Fitting a minibinder to the chaperone modulatory protein CbpM

This site on CbpM from Rhodospirillales posed a problem of mixed chemistry: its helices carried leucines and methionines among arginines and acidic residues, so a binder had to cover greasy patches while accommodating nearby charges.

Target sequence: MIRIMEFAARCGVAAGDVDIWVERRWLLPLRDETGPSFSETDLARARLIVELERDLGIDPEAMPVVLSLLDQVHGLRRRMRLLTEALMELPEPHRTALCRRLLEADPDNGGDSGGDRA

Starting binder, 71 residues: MEPLTRNEEFRVILILRGGIPASIVRRMSEEDVEKLAKAYMAIDALDDDDLAEYAYFKLADFRREIIERAQ

Structure prediction before any mutation:
């Protein structure tokens, strides 16, 4: 955990920029009696914010939505990693059978002659 | 039942970890499958959520390019 001056220096921004991000809730640092403290997770998020704003031109109005979606995707990736690890540890022939079903997932093989649009 | 080849295991990684439809993954070249699957596996080896999230962000253009090439 580090304080705002060191954090801002590591991100290559002014401490005032970090204050704005915290105020806008783009960063959610821990707080104690002396103020905000920042983790390595906060550093990666700050670098992401810089790149979204500077390189992709994401407006301040859209930034909370983008960050929220990235948080949701990260949570889903974490859970998918756990599920994938469990799948790869299945005993044979179950592991291979399931993997082949995934590889061959193609709803067009069965074809719907009724003009399916749903 | 024949065991999976290494490339087939990489394709499963792309379906599950990359979120790429199986129909697209089947059309990818073996080289593209290997490159992208290894990228996801490298990110998974990072023991730091902040680095992983940023790495996924940096991978997005490469992922899109490969998917477009397969279509």
């Amino acid at each position: 955990m580090i304080r705002i001056m060191e954090f801002a220096a590591r991100c290559g921004v002014a401490a005032g920029d970090v204050d704005i991000w915290v105020e806008r809730r783009w960063l959610l640092p821990l707080r104690d009696e002396t103020g905000p403290s920042f983790s390595e997770t906060d550093l990666a998020r700050a670098r992401l914010i810089v790149e979204l704003e500077r390189d992709l031109g994401i407006d301040p109005e859209a930034m909370p939505v983008v960050l929220s979606l990235l948080d949701q995707v990260h949570g889903l990736r974490r859970r998918m990693r756990l599920l994938t690890e469990a799948l790869m540890e299945l005993p044979e022939p179950h592991r291979t059978a399931l993997c082949r079903r995934l590889l061959e997932a193609d709803p067009d093989n069965g074809g719907d002659s009724g003009g399916d649009r749903a | 039942m024949e065991p999976l080849t290494r490339n087939e295991e990489f394709r499963v990684i792309l379906i599950l970890r990359g979120g790429i439809p199986a129909s697209i993954v089947r059309r990818m070249s073996e080289e593209d499958v290997e490159k992208l699957a290894k990228a996801y596996m490298a990110i998974d080896a990072l023991d730091d959520d902040d680095l992983a999230e940023y790495a996924y962000f940096k991978l997005a253009d490469f992922r899109r390019e490969i998917i477009e090439r397969a279509q």

All structures and effects on binding were computed, and none was measured. Each round mutated the working design, the best binder so far, and was compared with it.

Round 1 made p.Tyr54Phe in binder helix 4, where tyrosine lay against target Arg47, Leu48 and Glu51 and hydrogen-bonded to Glu51. Upon mutation, the complex was predicted to form as readily. Phenylalanine kept only the Glu51 packing, so the hydroxyl seemed dispensable.

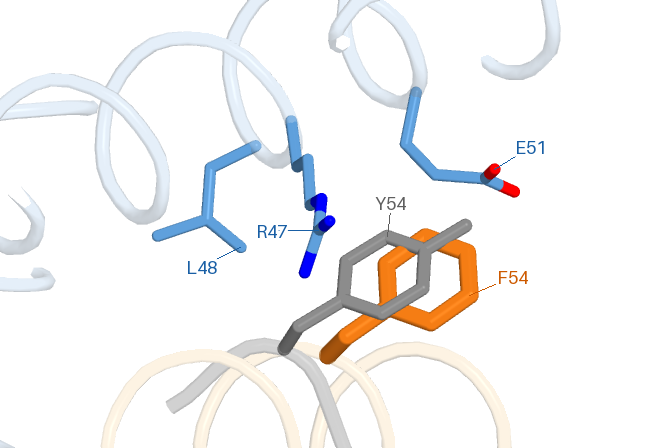
The p.Tyr54Phe site, with the old side chain gray, the new one orange, and target Arg47, Leu48 and Glu51 blue. Dashes in these pictures mark polar contacts in a single prediction; some don't hold up in repeat predictions, and the text doesn't count them.

Round 2 tried p.Ile15Val in helix 1, at a residue touching target Leu102 and Leu103. Predicted binding was just as tight. The shorter valine only grazed Leu103, suggesting that this packing contributed little.

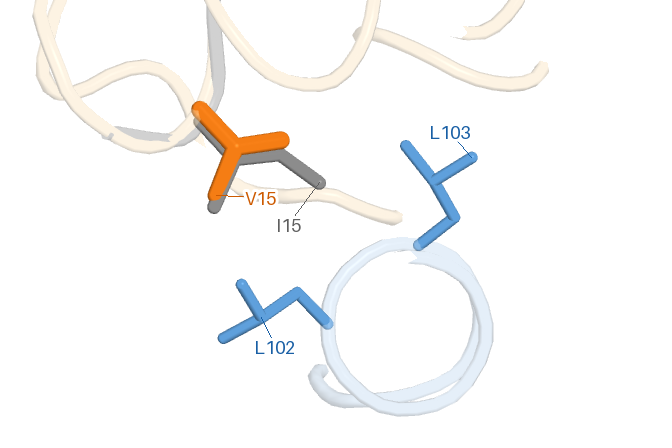
The p.Ile15Val site with target Leu102 and Leu103.

Round 3 paired p.Met1Pro with p.Asp44Glu. Met1 rested on target Thr96 and Ala97, while Asp44, in helix 3, met target Arg81 through packing and a backbone hydrogen bond. The modelled interaction kept its strength. Proline made no lasting contact, and glutamate preserved both interactions, as expected of a conservative swap.

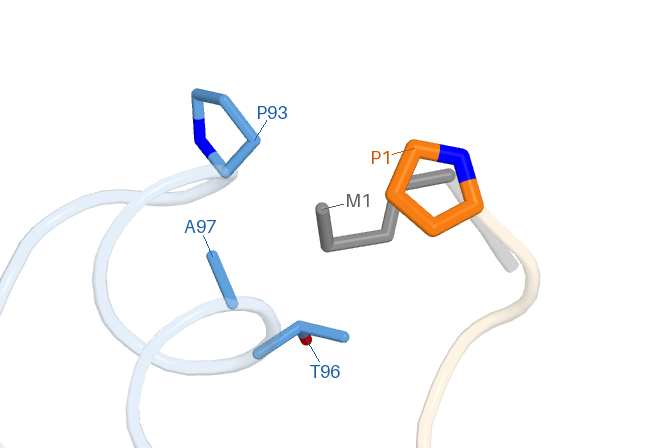
The p.Met1Pro site with target Pro93, Thr96 and Ala97.

Round 4 combined p.Glu9Lys, p.Asp44Trp and p.Asp49Gly, whose original residues respectively formed a salt bridge with target Arg95, met Arg81 and touched His74. Predicted affinity was unaltered. Lys9 lost its partner, Trp44 still leaned on Arg81, and Gly49 hardly reached His74. Binder Glu53 switched from target Arg45 to His74 and Arg77, possibly compensating.

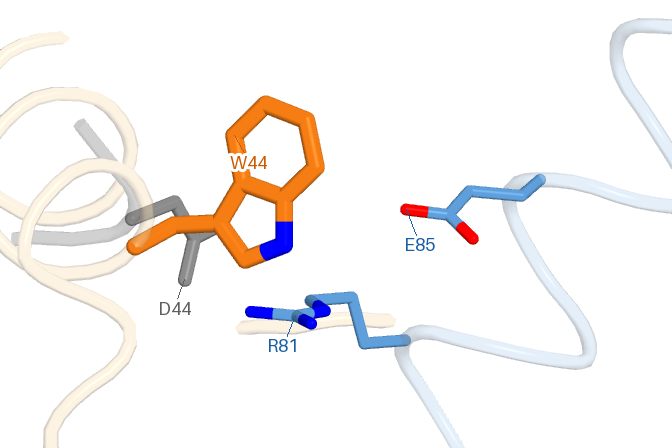
The p.Asp44Trp site with target Arg81 and Glu85.

In round 5, consider p.Leu16Lys with p.Asp50Ser. Leu16 nestled against target Met80, Thr84 and Leu102, and Asp50 against Thr41. The pair tended to worsen predicted binding. Ser50 kept its contact, but Lys16 lost Met80. A charge on this largely nonpolar patch was a plausible cause, though it was not tested alone.

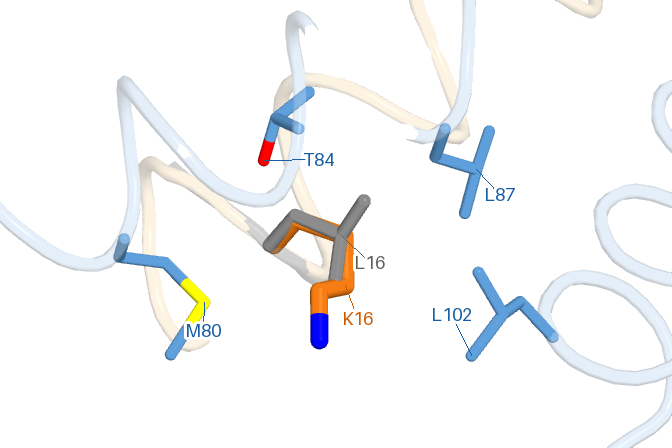
The p.Leu16Lys site with target Met80, Thr84, Leu87 and Leu102.

Round 6 brought p.Leu16Phe to the same patch, along with p.Arg26Lys in helix 2, where arginine hydrogen-bonded to the backbone of target Leu103 and Ala105. The complex was predicted to form less readily. Phe16 kept leucine's partners and added Leu87, while Lys26 merely touched Glu104. Either ring bulk or the loss of arginine's hydrogen bonds could have been responsible.

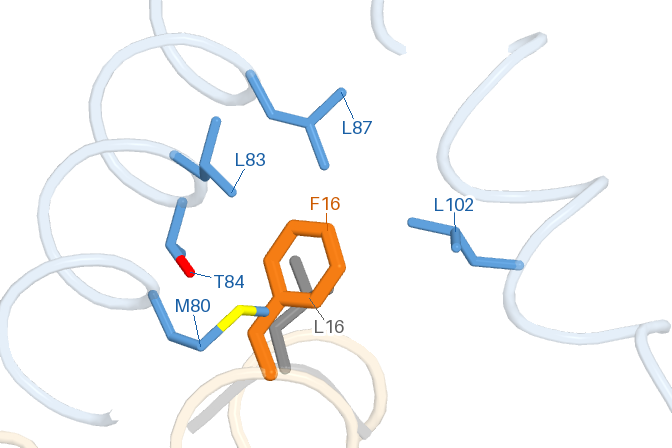
The p.Leu16Phe site with target Met80, Leu83, Thr84, Leu87 and Leu102.

Round 7 made p.Phe57Arg, replacing a ring seated among target Leu48, Glu51, Leu52 and Leu56. The variant was expected to bind just like the working design. Arginine left the leucines but formed a salt bridge with Glu51, perhaps trading hydrophobic contact for charge pairing.

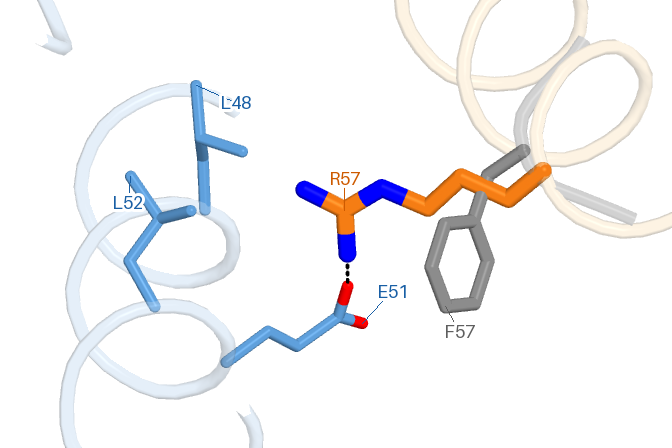
The p.Phe57Arg site with target Leu48, Glu51 and Leu52, the old binder overlaid on the new pose.

Round 8 combined p.Val12Asp, p.Arg26Asn and p.Lys58Met. Val12 sat against target Met88, Cys99 and Leu103, Arg26 held the target backbone, and Lys58 paired with target Glu51. The modelled interaction lost a great deal of strength. No reliable binding arrangement emerged. Burying aspartate among hydrophobic residues was a likely penalty, but the other mutations also removed bonding groups.

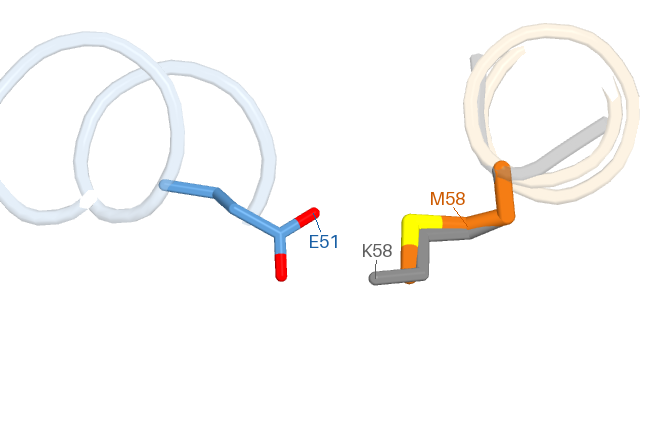
The p.Lys58Met site with target Glu51, the variant overlaid on the earlier design's pose.

Round 9 tried p.Glu53Arg in helix 4, where glutamate paired with target Arg45 but lay near the like-charged Asp71. Predicted affinity stayed about level. Arginine paired with Asp71, touched His74 and now faced Arg45, apparently exchanging one repulsion for another.

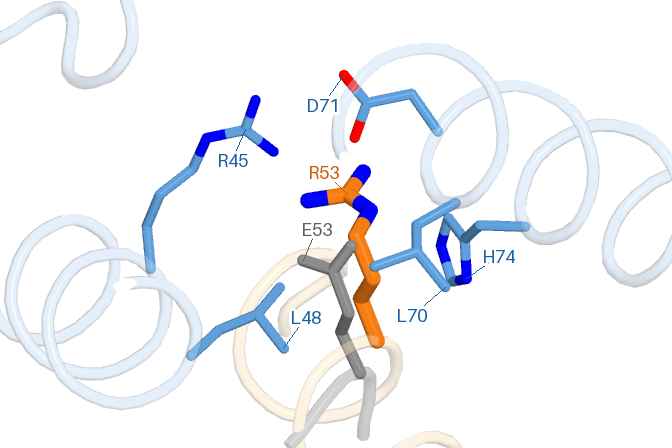
The p.Glu53Arg site with target Arg45, Leu48, Leu70, Asp71 and His74.

Round 10 brought together p.Val12Arg, p.Arg17Met and p.Phe57Val. Val12 and Phe57 occupied their hydrophobic patches, while Arg17 touched target Thr84 and the similarly charged Arg81. This set made predicted binding much worse. Again the complex could not be placed with confidence. Charge at position 12 was the feature shared with round 8, making it a suspect without isolating it.

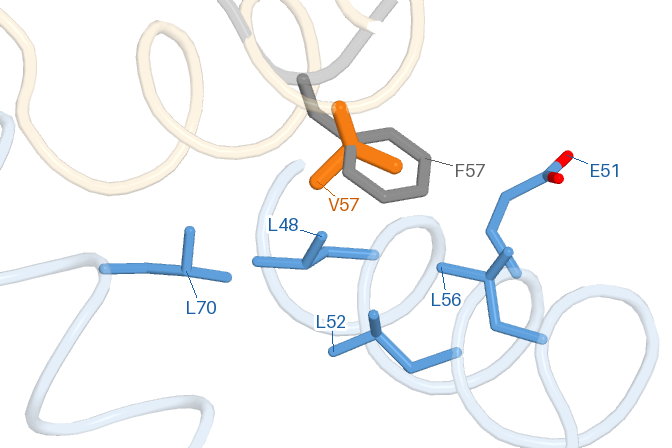
The p.Phe57Val site with target Leu48, Glu51, Leu52, Leu56 and Leu70.

Round 11 paired p.Asp44Glu, beside target Arg81, with p.Leu51Lys, where leucine only brushed target Ala44. The complex was predicted to form more readily, and this became the working design. Glu44 kept the old contacts, and Lys51 reached target Glu40, plausibly a welcoming neighbour for a positive charge. Binder helix 2 also gained contacts with target Asp106 and Asp108, and neither mutation could be credited alone.

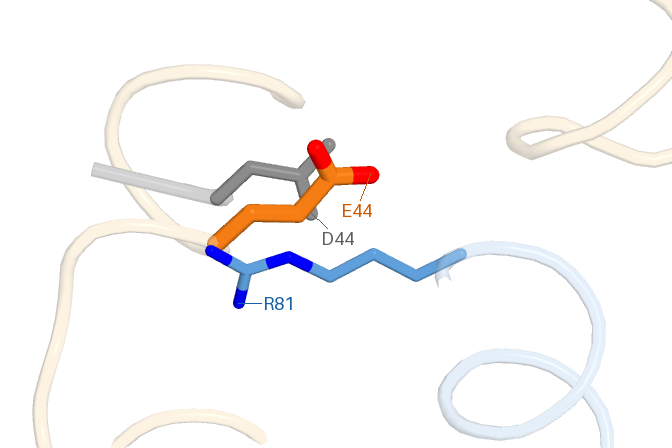
The p.Asp44Glu site with target Arg81.

Round 12 made p.Ile15Thr, at a residue now touching only target Leu103. Predicted binding was about as tight as before. Like valine, threonine scarcely reached Leu103, again suggesting a tolerant position.

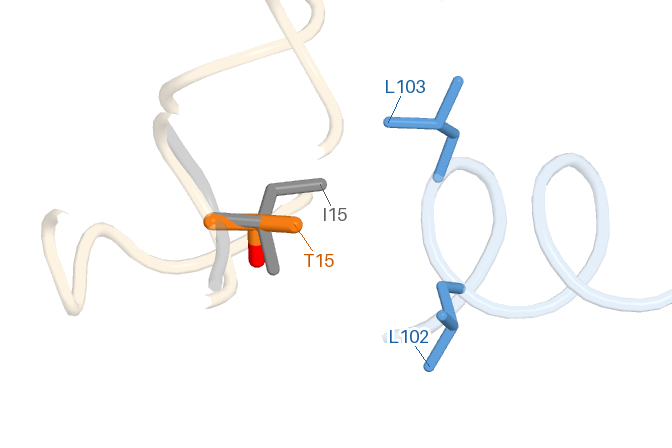
The p.Ile15Thr site with target Leu102 and Leu103.

Round 13 tried p.Glu8Lys in helix 1, where glutamate paired with target Arg100 and lay on Leu103. The computed interaction held its strength. Lysine kept the packing while placing its charge near Arg100, so the salt bridge appeared inessential.

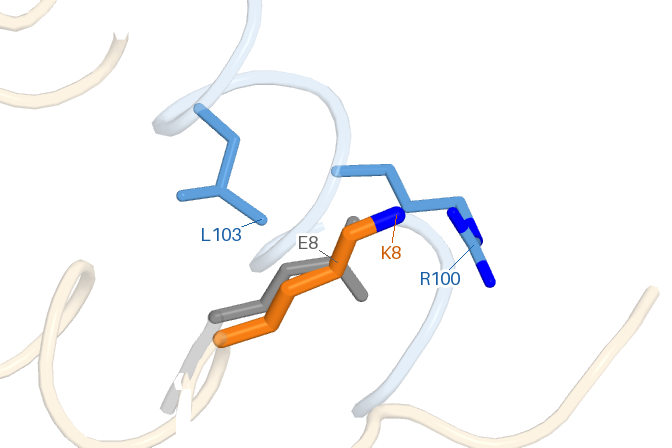
The p.Glu8Lys site with target Arg100 and Leu103.

Round 14 made p.Asp50Ala in helix 4, against target Thr41. Predicted affinity improved, and the mutation was carried forward. Alanine touched the same residue, so the contacts offered no explanation. It may have favored the helix or avoided the cost of stripping water from a carboxylate.

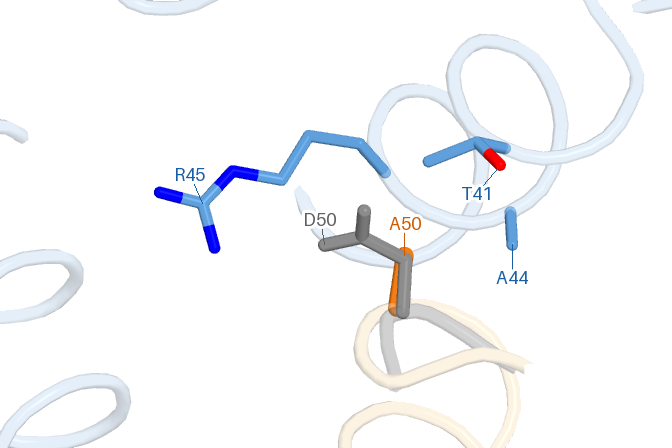
The p.Asp50Ala site with target Thr41, Ala44 and Arg45.

For round 15, consider p.Glu8Asp, p.Arg17Ile and p.Ala52Lys, whose original residues respectively met target Arg100 and Leu103, touched Arg81 and Thr84, and skimmed His74. Together they tended to leave predicted binding alone. Asp8 kept its contacts, and Ile17 settled against target Arg77, Met80 and Arg81, with a backbone hydrogen bond to Arg77. Lys52 touched His74 but approached Arg81, perhaps restoring the repulsion that losing Arg17 had relieved.

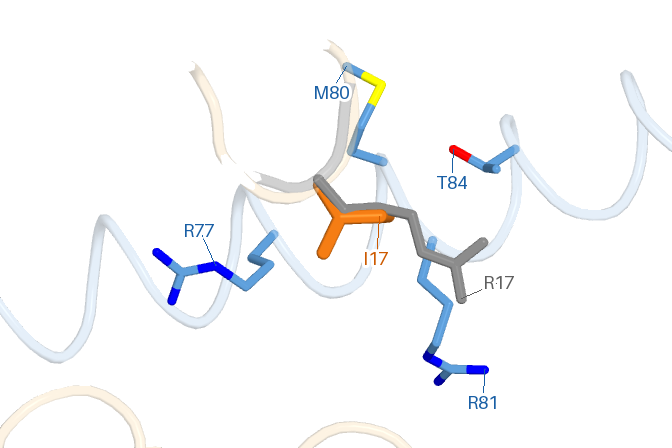
The p.Arg17Ile site with target Arg77, Met80, Arg81 and Thr84.

Round 16 combined p.Glu2Arg, p.Glu8Asp and p.Glu53Gln. Glu2 had a backbone hydrogen bond to target Arg100, Glu8 paired with that arginine, and Glu53 lay between Arg45 and Asp71, touching Leu70 and His74. The complex was predicted to form about as readily. Asp8 behaved as before, and Gln53 hydrogen-bonded to Arg45, Asp71 and the Leu70 backbone. Arg2 kept its bond but brought positive charge beside Arg100, possibly cancelling a gain.

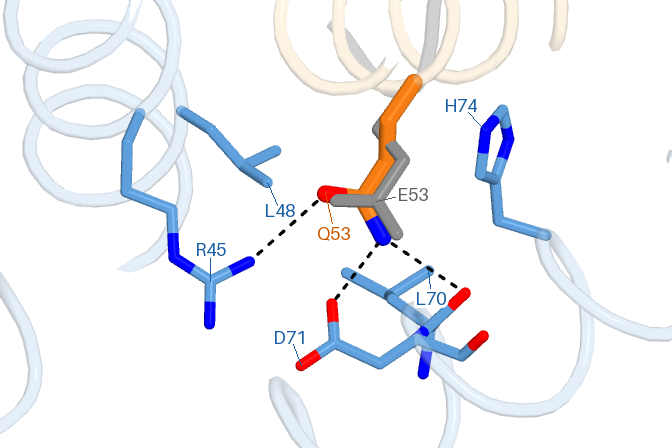
The p.Glu53Gln site with target Arg45, Leu48, Leu70, Asp71 and His74.

Round 17 joined p.Arg17Ile, p.Met41Glu and p.Glu53Gln. Arg17 and Glu53 still faced like charges at target Arg81 and Asp71, while Met41, in helix 3, had no lasting target contact. The variant was predicted to bind more tightly and became the working design. Ile17 and Gln53 largely repeated their earlier contacts, and Glu41 stayed off the interface. Relieving both repulsions was a reasonable explanation, although no mutation was isolated.

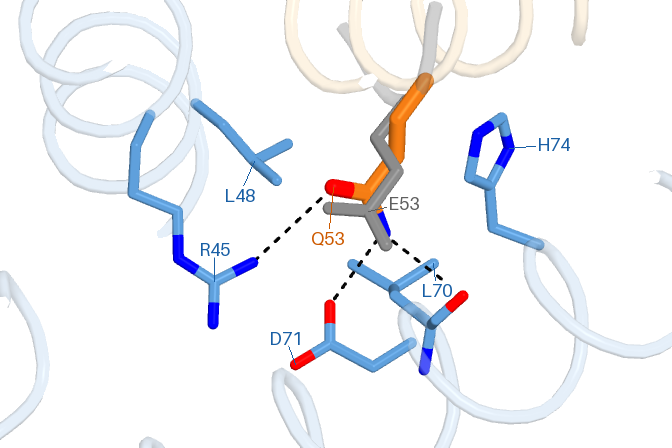
The p.Glu53Gln site in round 17, with target Arg45, Leu48, Leu70, Asp71 and His74.

Round 18 paired p.Met1Ala, at the residue resting on target Thr96 and Ala97, with p.Glu8Ala, at the one meeting Arg100 and Leu103. The modelled interaction lost strength. Ala1 had no stable contact, and Ala8 only grazed Leu103. Since proline had been tolerated at position 1, and lysine and aspartate had both kept the packing at position 8, losing that packing may have mattered more.

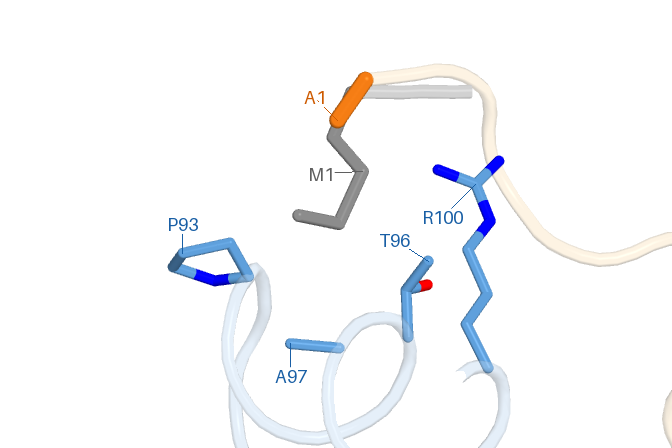
The p.Met1Ala site with target Pro93, Thr96, Ala97 and Arg100.

Round 19 made p.Gln53Tyr, where glutamine touched target His74 and hydrogen-bonded to Arg45, Asp71 and the Leu70 backbone. Predicted affinity was severely compromised. Tyrosine lay against Leu48, Leu70, Asp71 and His74 but kept only the Asp71 hydrogen bond, and binder Asp48 lost target Thr41. The rigid ring probably fitted poorly where flexible glutamate, arginine and glutamine had been accommodated.

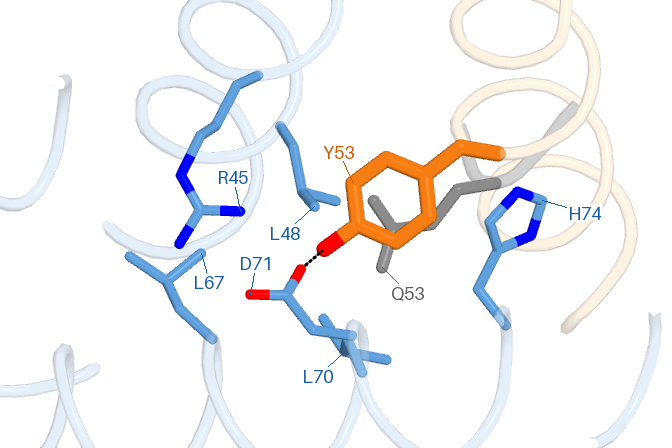
The p.Gln53Tyr site with target Arg45, Leu48, Leu67, Leu70, Asp71 and His74.

The best design overall was therefore that of round 17, carrying p.Arg17Ile, p.Met41Glu, p.Asp44Glu, p.Asp50Ala, p.Leu51Lys and p.Glu53Gln. Its interface was confidently modelled, and its predicted binding was far better than that of the start.

Final binder: MEPLTRNEEFRVILILIGGIPASIVRRMSEEDVEKLAKAYEAIEALDDDAKAQYAYFKLADFRREIIERAQ

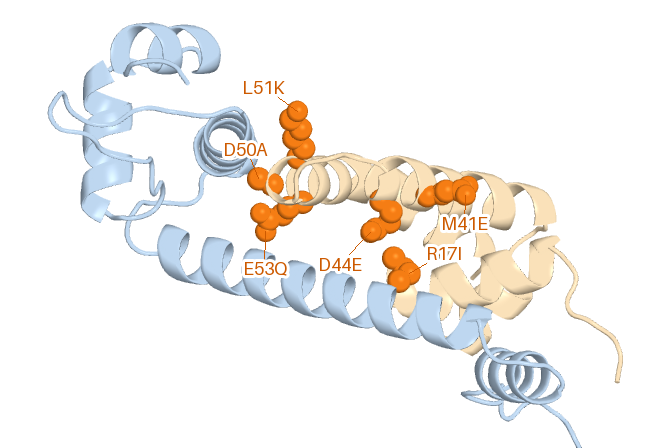
The whole final complex, with the target pale blue, the binder pale orange and the side chains changed from the start as orange spheres.

For this target, the predictions favored aliphatic residues on binder helix 1: Val12 against target Met88, Cys99 and Leu103, Leu16 against Met80, Thr84 and Leu102, and Ile17 beside Arg81. They also favored a side chain at position 8 that reached target Leu103, and keeping Arg26 against the target backbone, though all these preferences came from combined mutations. On helix 4 they favored alanine at 50 and, with less certainty, lysine at 51 and a neutral amide at 53 bridging target Arg45 and Asp71. Positions 15, 54 and 57 tolerated some change, although Phe57 lost predicted affinity as valine in a combined variant. The clearest thing to avoid was tyrosine at 53, followed by the suspected liabilities of charge at 12 and lysine or phenylalanine at 16.